# Shaping an antibody to a MarR family regulator

The target is a MarR family transcriptional regulator from Halorubrum, possibly just one domain of the protein. The site is largely helical and rich in acidic side chains. One part runs from E13 to D31 and includes A16, D17, N21, L28 and E29, while another supplies E69, V72, E73, K75 and Q76.

Target sequence: MDRINKTDFKILEALADGERNIAANIALEIDANRGYINNRFSYLLSRDLVQRVGPKERSGLYQITEKGEVAVEHKQKYINDTVDNFESFVEDRLSEQTDSG

The binder is an antibody Fv, with its heavy and light chains each numbered sequentially from the first residue.

Starting Fv: VH: DVQLQESGPSLVKPSQTLSLTCSVTGDSGRPRKFSWIRKFPGNRLEYMGYVFTSGDTFYNPSLKSRISITRDTSKNQYYLDLNSVTTEDTATYYCANRGLGYWGQGTLVTVSA VL: DIVLTQSPATLSVTPGNSVSLSCRASQSVESLLHWYQQKSHESPRLLIKYASNRESGIPSRFRGRGRGTRFRLSINSVETEDFGMYFCQQRRGGPYTFGGGTKLEIK

In silico complex, binder last:
């Protein structure tokens, strides 16, 4: 998660209401290049911030994960550089949320 | 239970600024897009724009020179300002979570001399 | 802006019968089309997302179909609580836009 960027947060924000969506729709919604957005989805998948959903592995539908929701919830801490390791911070918060539930 | 409630004046004079507040209760603090939508007489709906909890905004281009959507996360409140109103801005104004299907009850604002 | 045209403007039906409401987009919106219900003196209620996905708590008698520019909302065996306004909304591009609505009323 050490190279999450502003576009990644825009993708996560577009998905933060729990909506399922395809990369093409997100690119249109945030006014971004489709190819670039596809690359960012690959990154977000690799960090478990989004997940593929649907009956087929190639349905193209994405949904934000709980880890992704924690990341976008704490976006300002990343932008303001107020935590040493943002991924560790996110993982710690994710563990606390599952315990409180 | 998430609840949204719009508040503000029901009557605004032409050329003034229309200012509304969306108060949110029951929300667990999850990241959200808070949208403003208005319904004109005659049942036409218009999506006005949103603010995300981070402060990011989107405005309908038809309103971009006149609209401002802001928030105060400490109060869990979201604000709509629409400048230089005319009688054409008479409508029922709703706040909503975009994509979640949660709407406030709406508030009728009449713009009249 | 993407224009959504709903037809008919008014649809009169006897409870127990089935109806179908139409929404046509001025250009393809893929599956990015939602349906809302609004009863008198109430706020809009999201029924269907992405053309065909019913929201939680929405009765199975509501069914959405369509892709591209042509969409339909079907209501099988209309119940008395179903009367009111129905709106489609697109989220494909530009500002999100709504259709002009269809009023479902008792015959």
């Amino acid at each position: 998660m050490d190279r999450i960027n502003k576009t990644d947060f825009k993708i996560l924000e577009a998905l933060a209401d729990g909506e399922r969506n395809i990369a093409a729709n997100i690119a249109l919604e945030i006014d971004a290049n489709r190819g670039y957005i596809n690359n960012r989805f690959s990154y977000l998948l690799s960090r478990d911030l989004v997940q593929r959903v649907g009956p087929k592995e190639r349905s193209g539908l994405y949904q934000i994960t709980e880890k992704g929701e924690v990341a976008v919830e704490h976006k300002q801490k990343y932008i303001n550089d107020t935590v040493d390791n943002f991924e560790s911070f996110v993982e710690d918060r994710l563990s606390e949320q599952t315990d409180s539930g | 239970d998430v609840q949204l409630q719009e508040s503000g004046p029901s009557l605004v004079k032409p050329s003034q600024t229309l200012s509304l507040t969306c108060s949110v209760t029951g929300d667990s603090g999850r990241p959200r897009k808070f949208s403003w939508i208005r319904k004109f007489p005659g049942n036409r709906l218009e999506y006005m724009g949103y603010v995300f909890t981070s402060g990011d905004t989107f405005y309908n281009p038809s309103l971009k020179s006149r609209i401002s959507i802001t928030r105060d996360t400490s109060k869990n409140q979201y604000y709509l300002d629409l400048n230089s109103v005319t009688t054409e801005d008479t409508a029922t104004y709703y706040c909503a979570n975009r994509g979640l299907g949660y709407w406030g009850q709406g508030t009728l604002v009449t713009v009249s001399a | 802006d993407i224009v959504l045209t709903q037809s008919p403007a008014t649809l009169s039906v006897t409870p127990g019968n089935s109806v179908s409401l139409s929404c046509r987009a001025s250009q393809s919106v893929e599956s990015l089309l939602h349906w809302y219900q609004q009863k008198s003196h109430e706020s809009p209620r999201l029924l269907i997302k992405y053309a065909s996905n019913r929201e939680s708590g929405i009765p199975s008698r509501f069914r959405g179909r369509g892709r591209g520019t042509r969409f339909r909302l079907s209501i099988n065996s209309v119940e008395t609580e179903d009367f009111g306004m129905y709106f489609c909304q697109q989220r494909r591009g530009g500002p999100y836009t709504f259709g002009g609505g269809t009023k479902l009323e008792i015959k």

Each step mutates the best design so far, called the parent, and is judged against it. All structures and binding effects here are computed, not measured, and may be mistaken.

## The first loops of the heavy and light chains

Heavy R30, in CDR-H1, forms a salt bridge with the target's E69. What happens with heavy R30->N? The mutant is expected to be a weaker binder, and it has no reliable placement on the target. Asparagine is shorter and neutral, so the lost charge pairing is the likely cause.

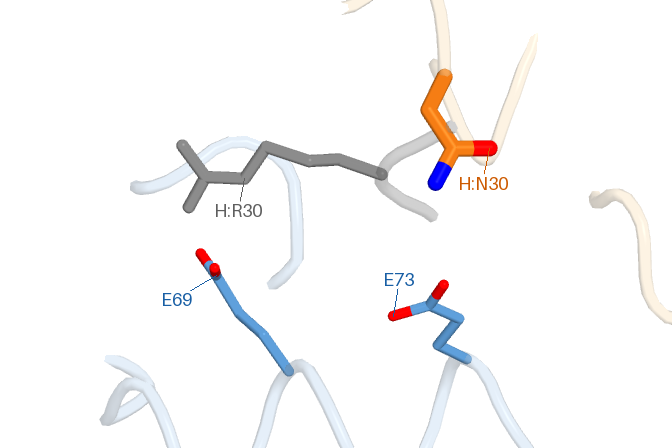
Heavy R30->N is laid onto the parent's pose near target E69 and E73, with the old side chain gray, the new one orange and the target blue. Each close-up shows one of several predicted models, with close polar atoms joined by dashes; some don't hold up in repeat predictions, and the text doesn't count them.

Heavy K33 grazes the target's E13 and D17. Light L32 and Y50 brush its N25 and N21 respectively, and light H34 makes no lasting contact. How does heavy K33->R fare together with light L32->T, H34->R and Y50->N? The modelled interface deteriorates, and the parent stays. The resulting pose is too uncertain to show which mutation is responsible.

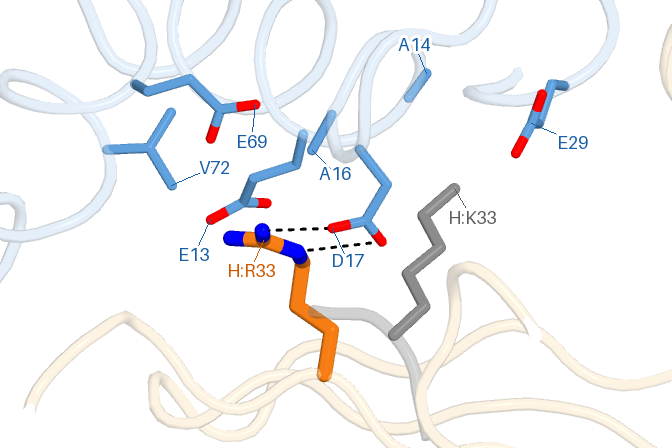
Heavy K33->R is shown with target E13, A14, A16, D17, E29, E69 and V72.

What about light L32->D alone, replacing the CDR-L1 leucine that just reaches the target's N25? This is predicted to impair binding. No dependable pose emerges, but a new carboxylate may well be repelled by such an acidic surface.

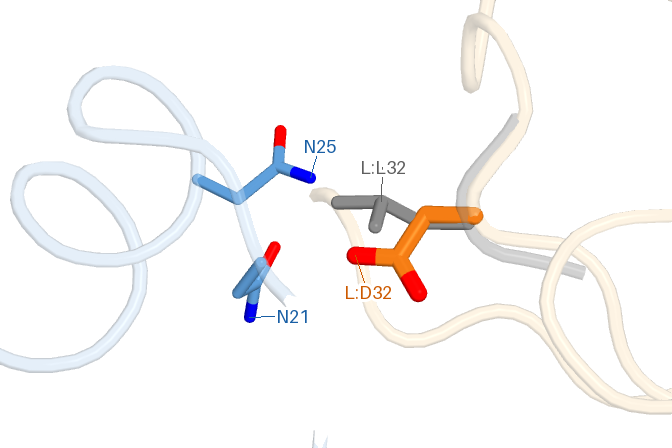
Light L32->D is overlaid on the parent's pose beside target N21 and N25.

Heavy F52, in CDR-H2, rests against the target's E13, A16 and V72, and heavy R32 skims A16 and D17. Light L32 sits at the edge of target N25, while light R91 has no steady partner. What follows from heavy R32->Q and F52->L with light L32->H and R91->L? The result is a large predicted loss, with no settled binding geometry. Removing two positive charges and an aromatic ring could cost both attraction and packing, though the effects cannot be separated.

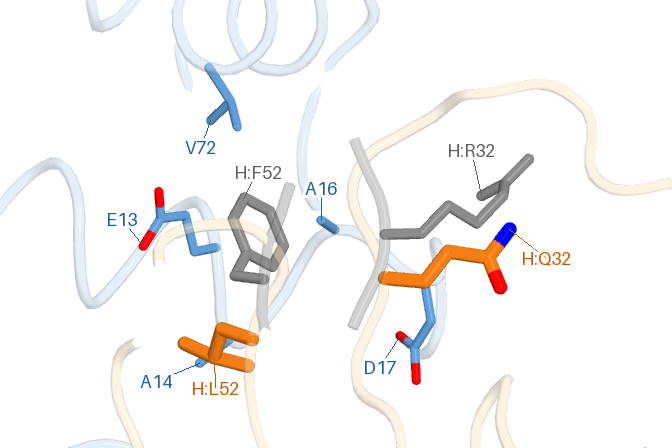
Heavy F52->L and R32->Q appear with target E13, A14, A16, D17 and V72.

## Around the target's E13, D17 and N21

Heavy K33 still only grazes the target's E13 and D17, and heavy F34, light P95 and light Y96 have no consistent contact. What do heavy K33->R and F34->W do alongside light P95->R and Y96->W? The modelled interaction gets much stronger, and this design becomes the parent.

Heavy R33 forms a salt bridge with target D17, hydrogen bonds to it through its own backbone, and also bonds to the backbone of E13. Light G93 gains a backbone hydrogen bond with target L28. Arginine's broad, charged tip suits this acidic patch, yet the same mutation was part of an earlier predicted loss. The other new residues make no steady target contact, but they may help by shaping the loops, so the credit belongs to the set.

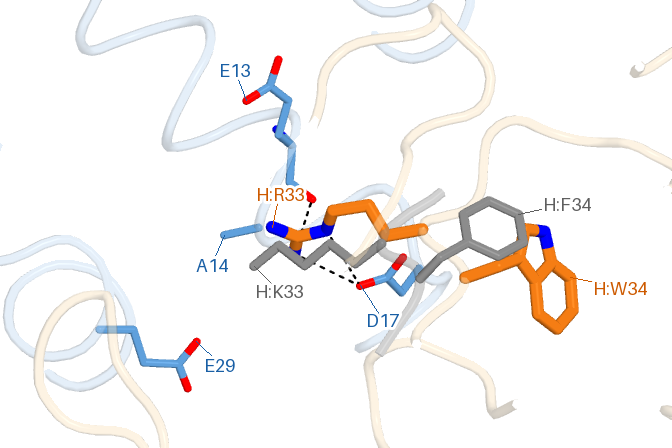
Heavy K33->R and F34->W are shown with target E13, A14, D17 and E29.

Heavy F52 lies on the target's E13, A16 and V72, and heavy G99 in CDR-H3 just reaches E19. Do heavy F52->W and G99->S change anything? Predicted binding is about the same, so neither is kept. The tryptophan covers target E13, A16 and D17, giving up V72, and the serine brushes D17 and G18. Heavy R33 loses its backbone bond to D17. The larger ring seems to be tolerated, with contacts traded for no net benefit.

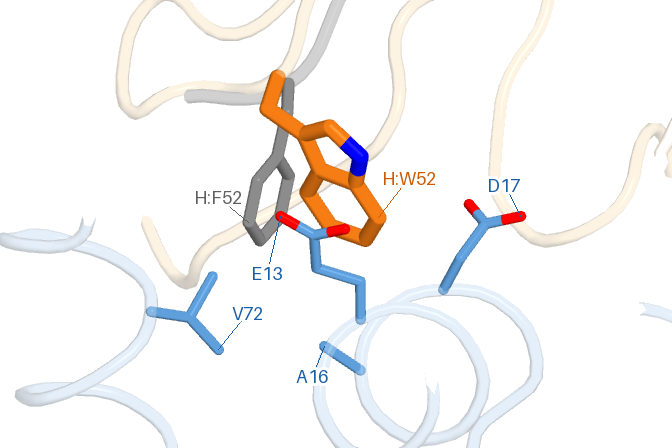
Heavy F52->W is drawn among target E13, A16, D17 and V72.

Light S31 makes no stable contact with the target. What comes of light S31->R? The modelled interface is essentially unchanged, and the parent is retained. The arginine finds no partner either, which suggests that positive charge adds little unless it can reach an acid.

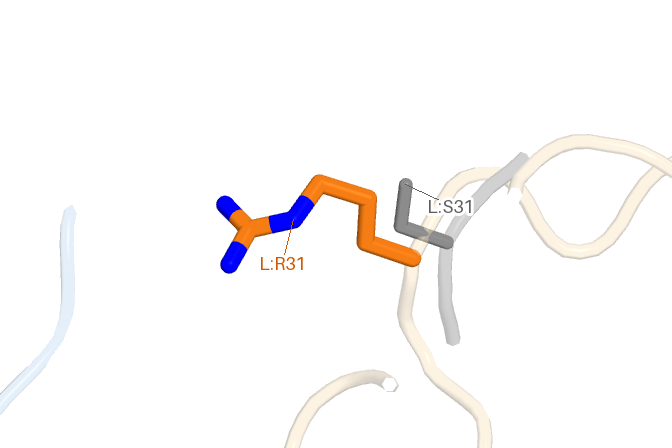
Light S31->R is shown with no target residue close enough to draw.

Heavy R33 holds the target's E13 and D17. Light Y50, in CDR-L2, now hydrogen bonds to target N21 and E29 and leans on N25. How do heavy R33->N and light Y50->R compare? The pair is expected to make a weaker binder. The asparagine only skims target E13, A16 and D17, while the new arginine forms a salt bridge with E19. That bridge apparently cannot repay the contacts given up at both positions.

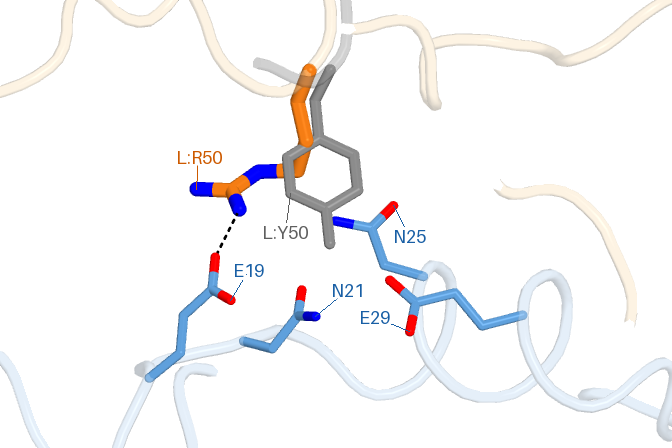
Light Y50->R appears with target E19, N21, N25 and E29.

## The flanks near the target's L28 and V72

On one flank, heavy S54 lightly touches the target's V72 and E73. Heavy D56 pairs with target K75 and hydrogen bonds to Q76, despite lying near the like-charged E13. On the other, light L32 packs against target N25, L28 and E29, and light G93 bonds to L28 backbone to backbone. What is the effect of heavy S54->A and D56->T with light L32->F and G93->E?

The modelled interface deteriorates sharply, and no trustworthy pose remains. Threonine cannot keep the salt bridge, and glutamate brings bulk and negative charge to a close backbone contact. Either could contribute, as could the other mutations.

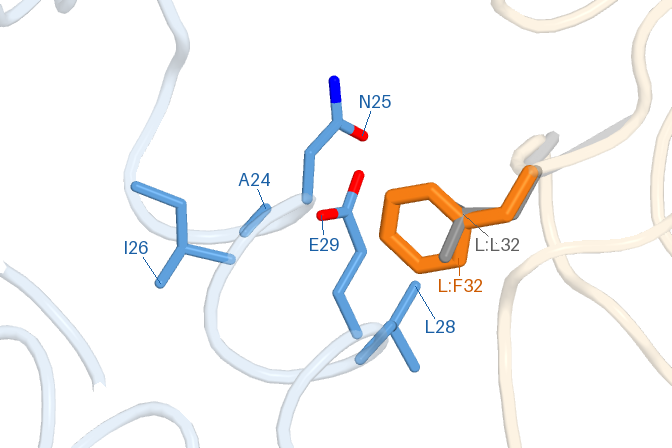
Light L32->F is laid onto the parent's pose near target A24, N25, I26, L28 and E29.

Heavy R32 skims the target's A16, D17 and G18, and light R92 in CDR-L3 brushes L28. What happens with heavy R32->A and light R92->Y? A large loss is predicted, and the antibody's placement becomes uncertain. Such faint contacts do not explain it, although reduced attraction to the acidic surface is one possibility.

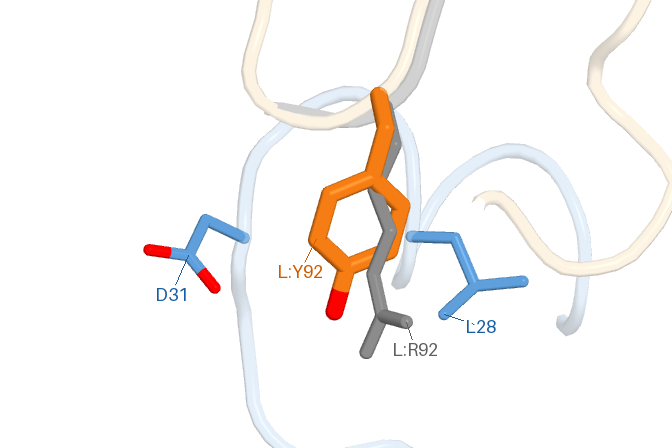
Light R92->Y is overlaid on the parent's pose with target L28 and D31.

Heavy S54 sits at the margin of the target's V72 and E73, while light Y50 engages N21, N25 and E29. Where do heavy S54->Y and light Y50->R lead? They are predicted to impair binding severely, leaving no credible pose. A bulky ring may crowd the target helix. Every design that replaces light Y50 has also fared worse, which hints that its ring and hydroxyl matter, though it never changes alone.

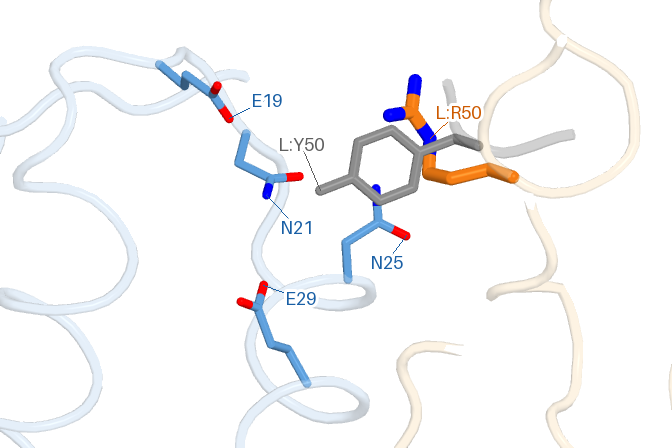
Light Y50->R is drawn beside target E19, N21, N25 and E29.

Heavy R32 has only marginal contact with the target's A16, D17 and G18, whereas light L32 lies against N25, L28 and E29. What about heavy R32->Y with light L32->T? The modelled interface improves, and both mutations pass into the new parent.

The tyrosine barely reaches target A16 and D17, and the threonine packs only on L28. The gains appear elsewhere: heavy R33 adds a salt bridge to target E13 and packs on D17, and heavy Y50 hydrogen bonds to E13. Perhaps the pair lets the antibody seat better. It also shows that this design can do without a positive charge at heavy 32.

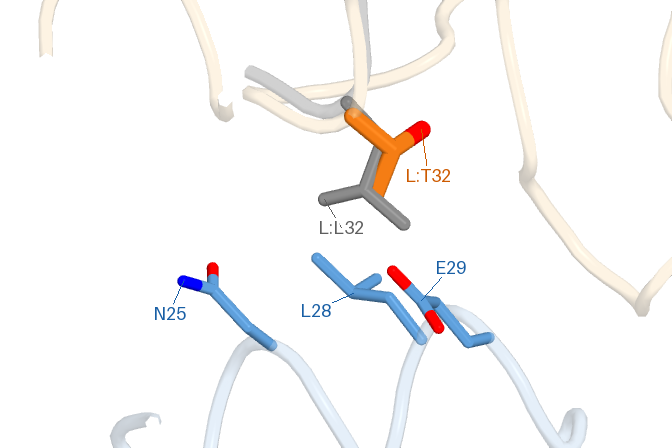
Light L32->T is shown with target N25, L28 and E29.

## Heavy CDR-H1 and the third loops

Heavy P31 rests on the target's E69, heavy R33 grips E13 and D17, and heavy G99 bonds to D17 through its backbone. Light T32 packs on target L28. What results from heavy P31->L, R33->Y and G99->R with light T32->L? The modelled interaction gets far weaker.

New contacts do form. Heavy L31 packs on target D17, heavy Y33 packs on E13 and bonds to its backbone, and light L32 covers L28 and E29. Heavy R99 and light K49 make salt bridges to target D17 and E19 respectively. However, the R33 salt bridge goes, along with heavy Y50's hold on E13 and the backbone bonds from heavy positions 98 and 99 to D17. The original network seems worth more than its replacements.

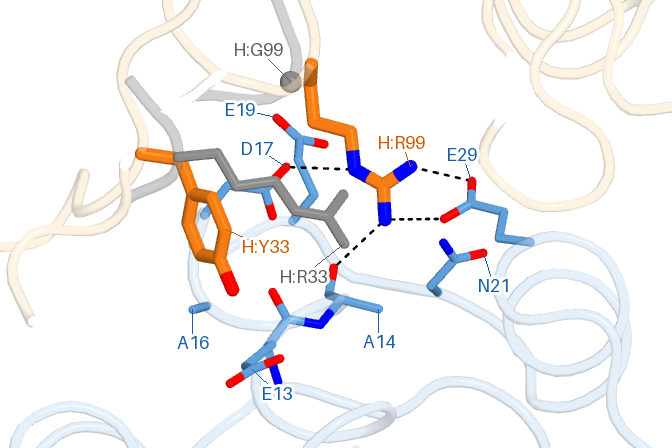
Heavy R33->Y and G99->R appear with target E13, A14, A16, D17, E19, N21 and E29.

Heavy Y32 only brushes the target's A16 and D17. What does heavy Y32->S do by itself? It brings a predicted gain and is carried forward. The serine just touches target D17, light R92 now packs on L28, and heavy R98 loses a salt bridge with E19. These contacts do not clearly explain the gain, but shedding a little-used ring may let the loop settle.

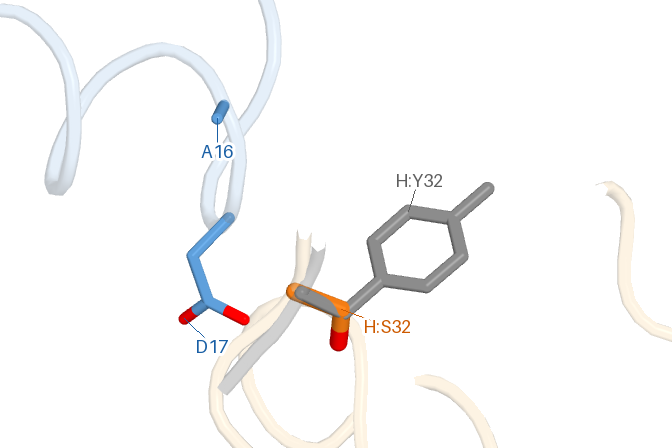
Heavy Y32->S is drawn next to target A16 and D17.

Heavy P31 packs on the target's E69, heavy D56 engages K75 and Q76, and heavy R98 makes a backbone bond to D17. Light R91 lies against target E29. How do heavy P31->Y, D56->Q and R98->I fare with light R91->Y? This design is expected to be a much weaker binder, and its pose cannot be trusted. Losing the K75 salt bridge and two arginines near target acids is a plausible cause, though no single mutation can be blamed.

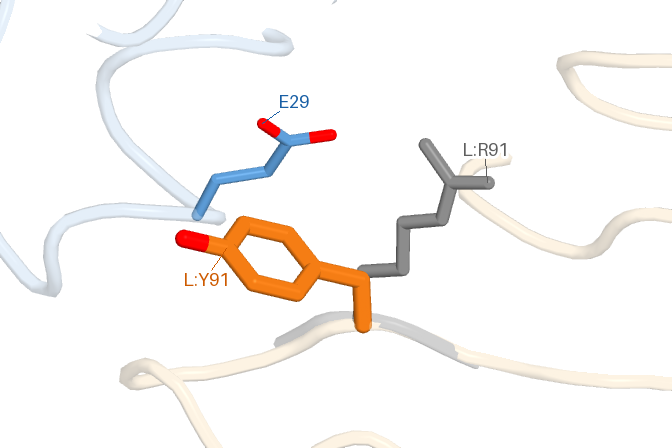
Light R91->Y is laid onto the parent's pose beside target E29.

Heavy R33 spans the target's E13 and D17, and light R92 packs on L28. What happens with heavy R33->T and light R92->H? The predicted loss is large. The histidine still packs on target L28, but the threonine makes no steady contact. Heavy Y50 also lets go of target E13, and heavy T53 of E73. This points to the loss of R33 as the likelier cause, since threonine has neither its reach nor its charge.

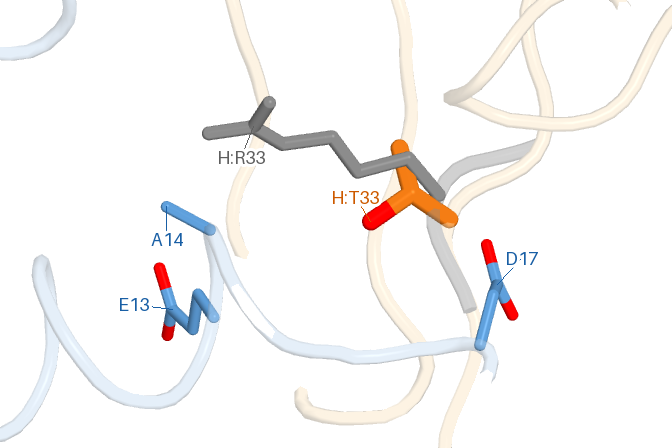
Heavy R33->T is shown with target E13, A14 and D17.

## The interface as a whole

The best design is the parent produced by heavy Y32->S. Relative to the start, it carries heavy R32->S, K33->R and F34->W, and light L32->T, P95->R and Y96->W. It is expected to be a much stronger binder, and its interface is modelled with confidence.

Final Fv: VH: DVQLQESGPSLVKPSQTLSLTCSVTGDSGRPSRWSWIRKFPGNRLEYMGYVFTSGDTFYNPSLKSRISITRDTSKNQYYLDLNSVTTEDTATYYCANRGLGYWGQGTLVTVSA VL: DIVLTQSPATLSVTPGNSVSLSCRASQSVESTLHWYQQKSHESPRLLIKYASNRESGIPSRFRGRGRGTRFRLSINSVETEDFGMYFCQQRRGGRWTFGGGTKLEIK

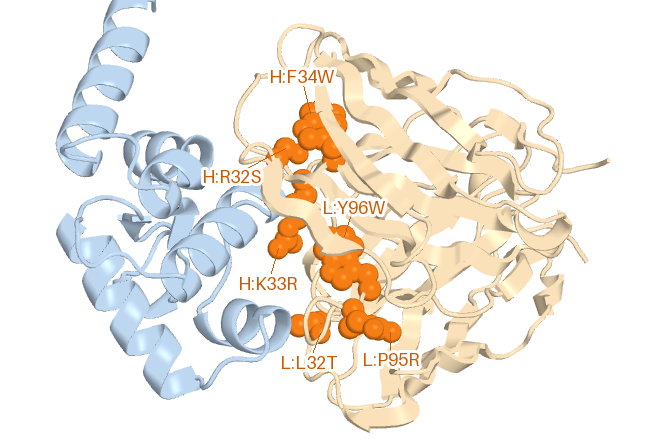
The final complex has the target in pale blue and the binder in pale orange, with side chains that differ from the start as orange spheres.

The predictions favor an interface centred on the target's E13 and D17, held by arginine at heavy 33, tyrosine at heavy 50 and the backbone of heavy R98 and G99. Beside these, they favor a small serine at heavy 32 and an aromatic ring at heavy 52. On one flank, heavy R30 pairs with target E69 and heavy D56 with K75. On the other, light Y50 hydrogen bonds to target N21 and E29, light T32 and R92 pack on L28, light R91 lies on E29, and light G93 and G94 supply close backbone bonds.

The predictions discourage asparagine at heavy 30 and aspartate at light 32. With less certainty, because the mutations came in groups, they also discourage replacing heavy R33, heavy D56, light Y50 or the contacting glycines. Charge appears most useful where it meets a specific partner without displacing the hydrogen bonds already in place.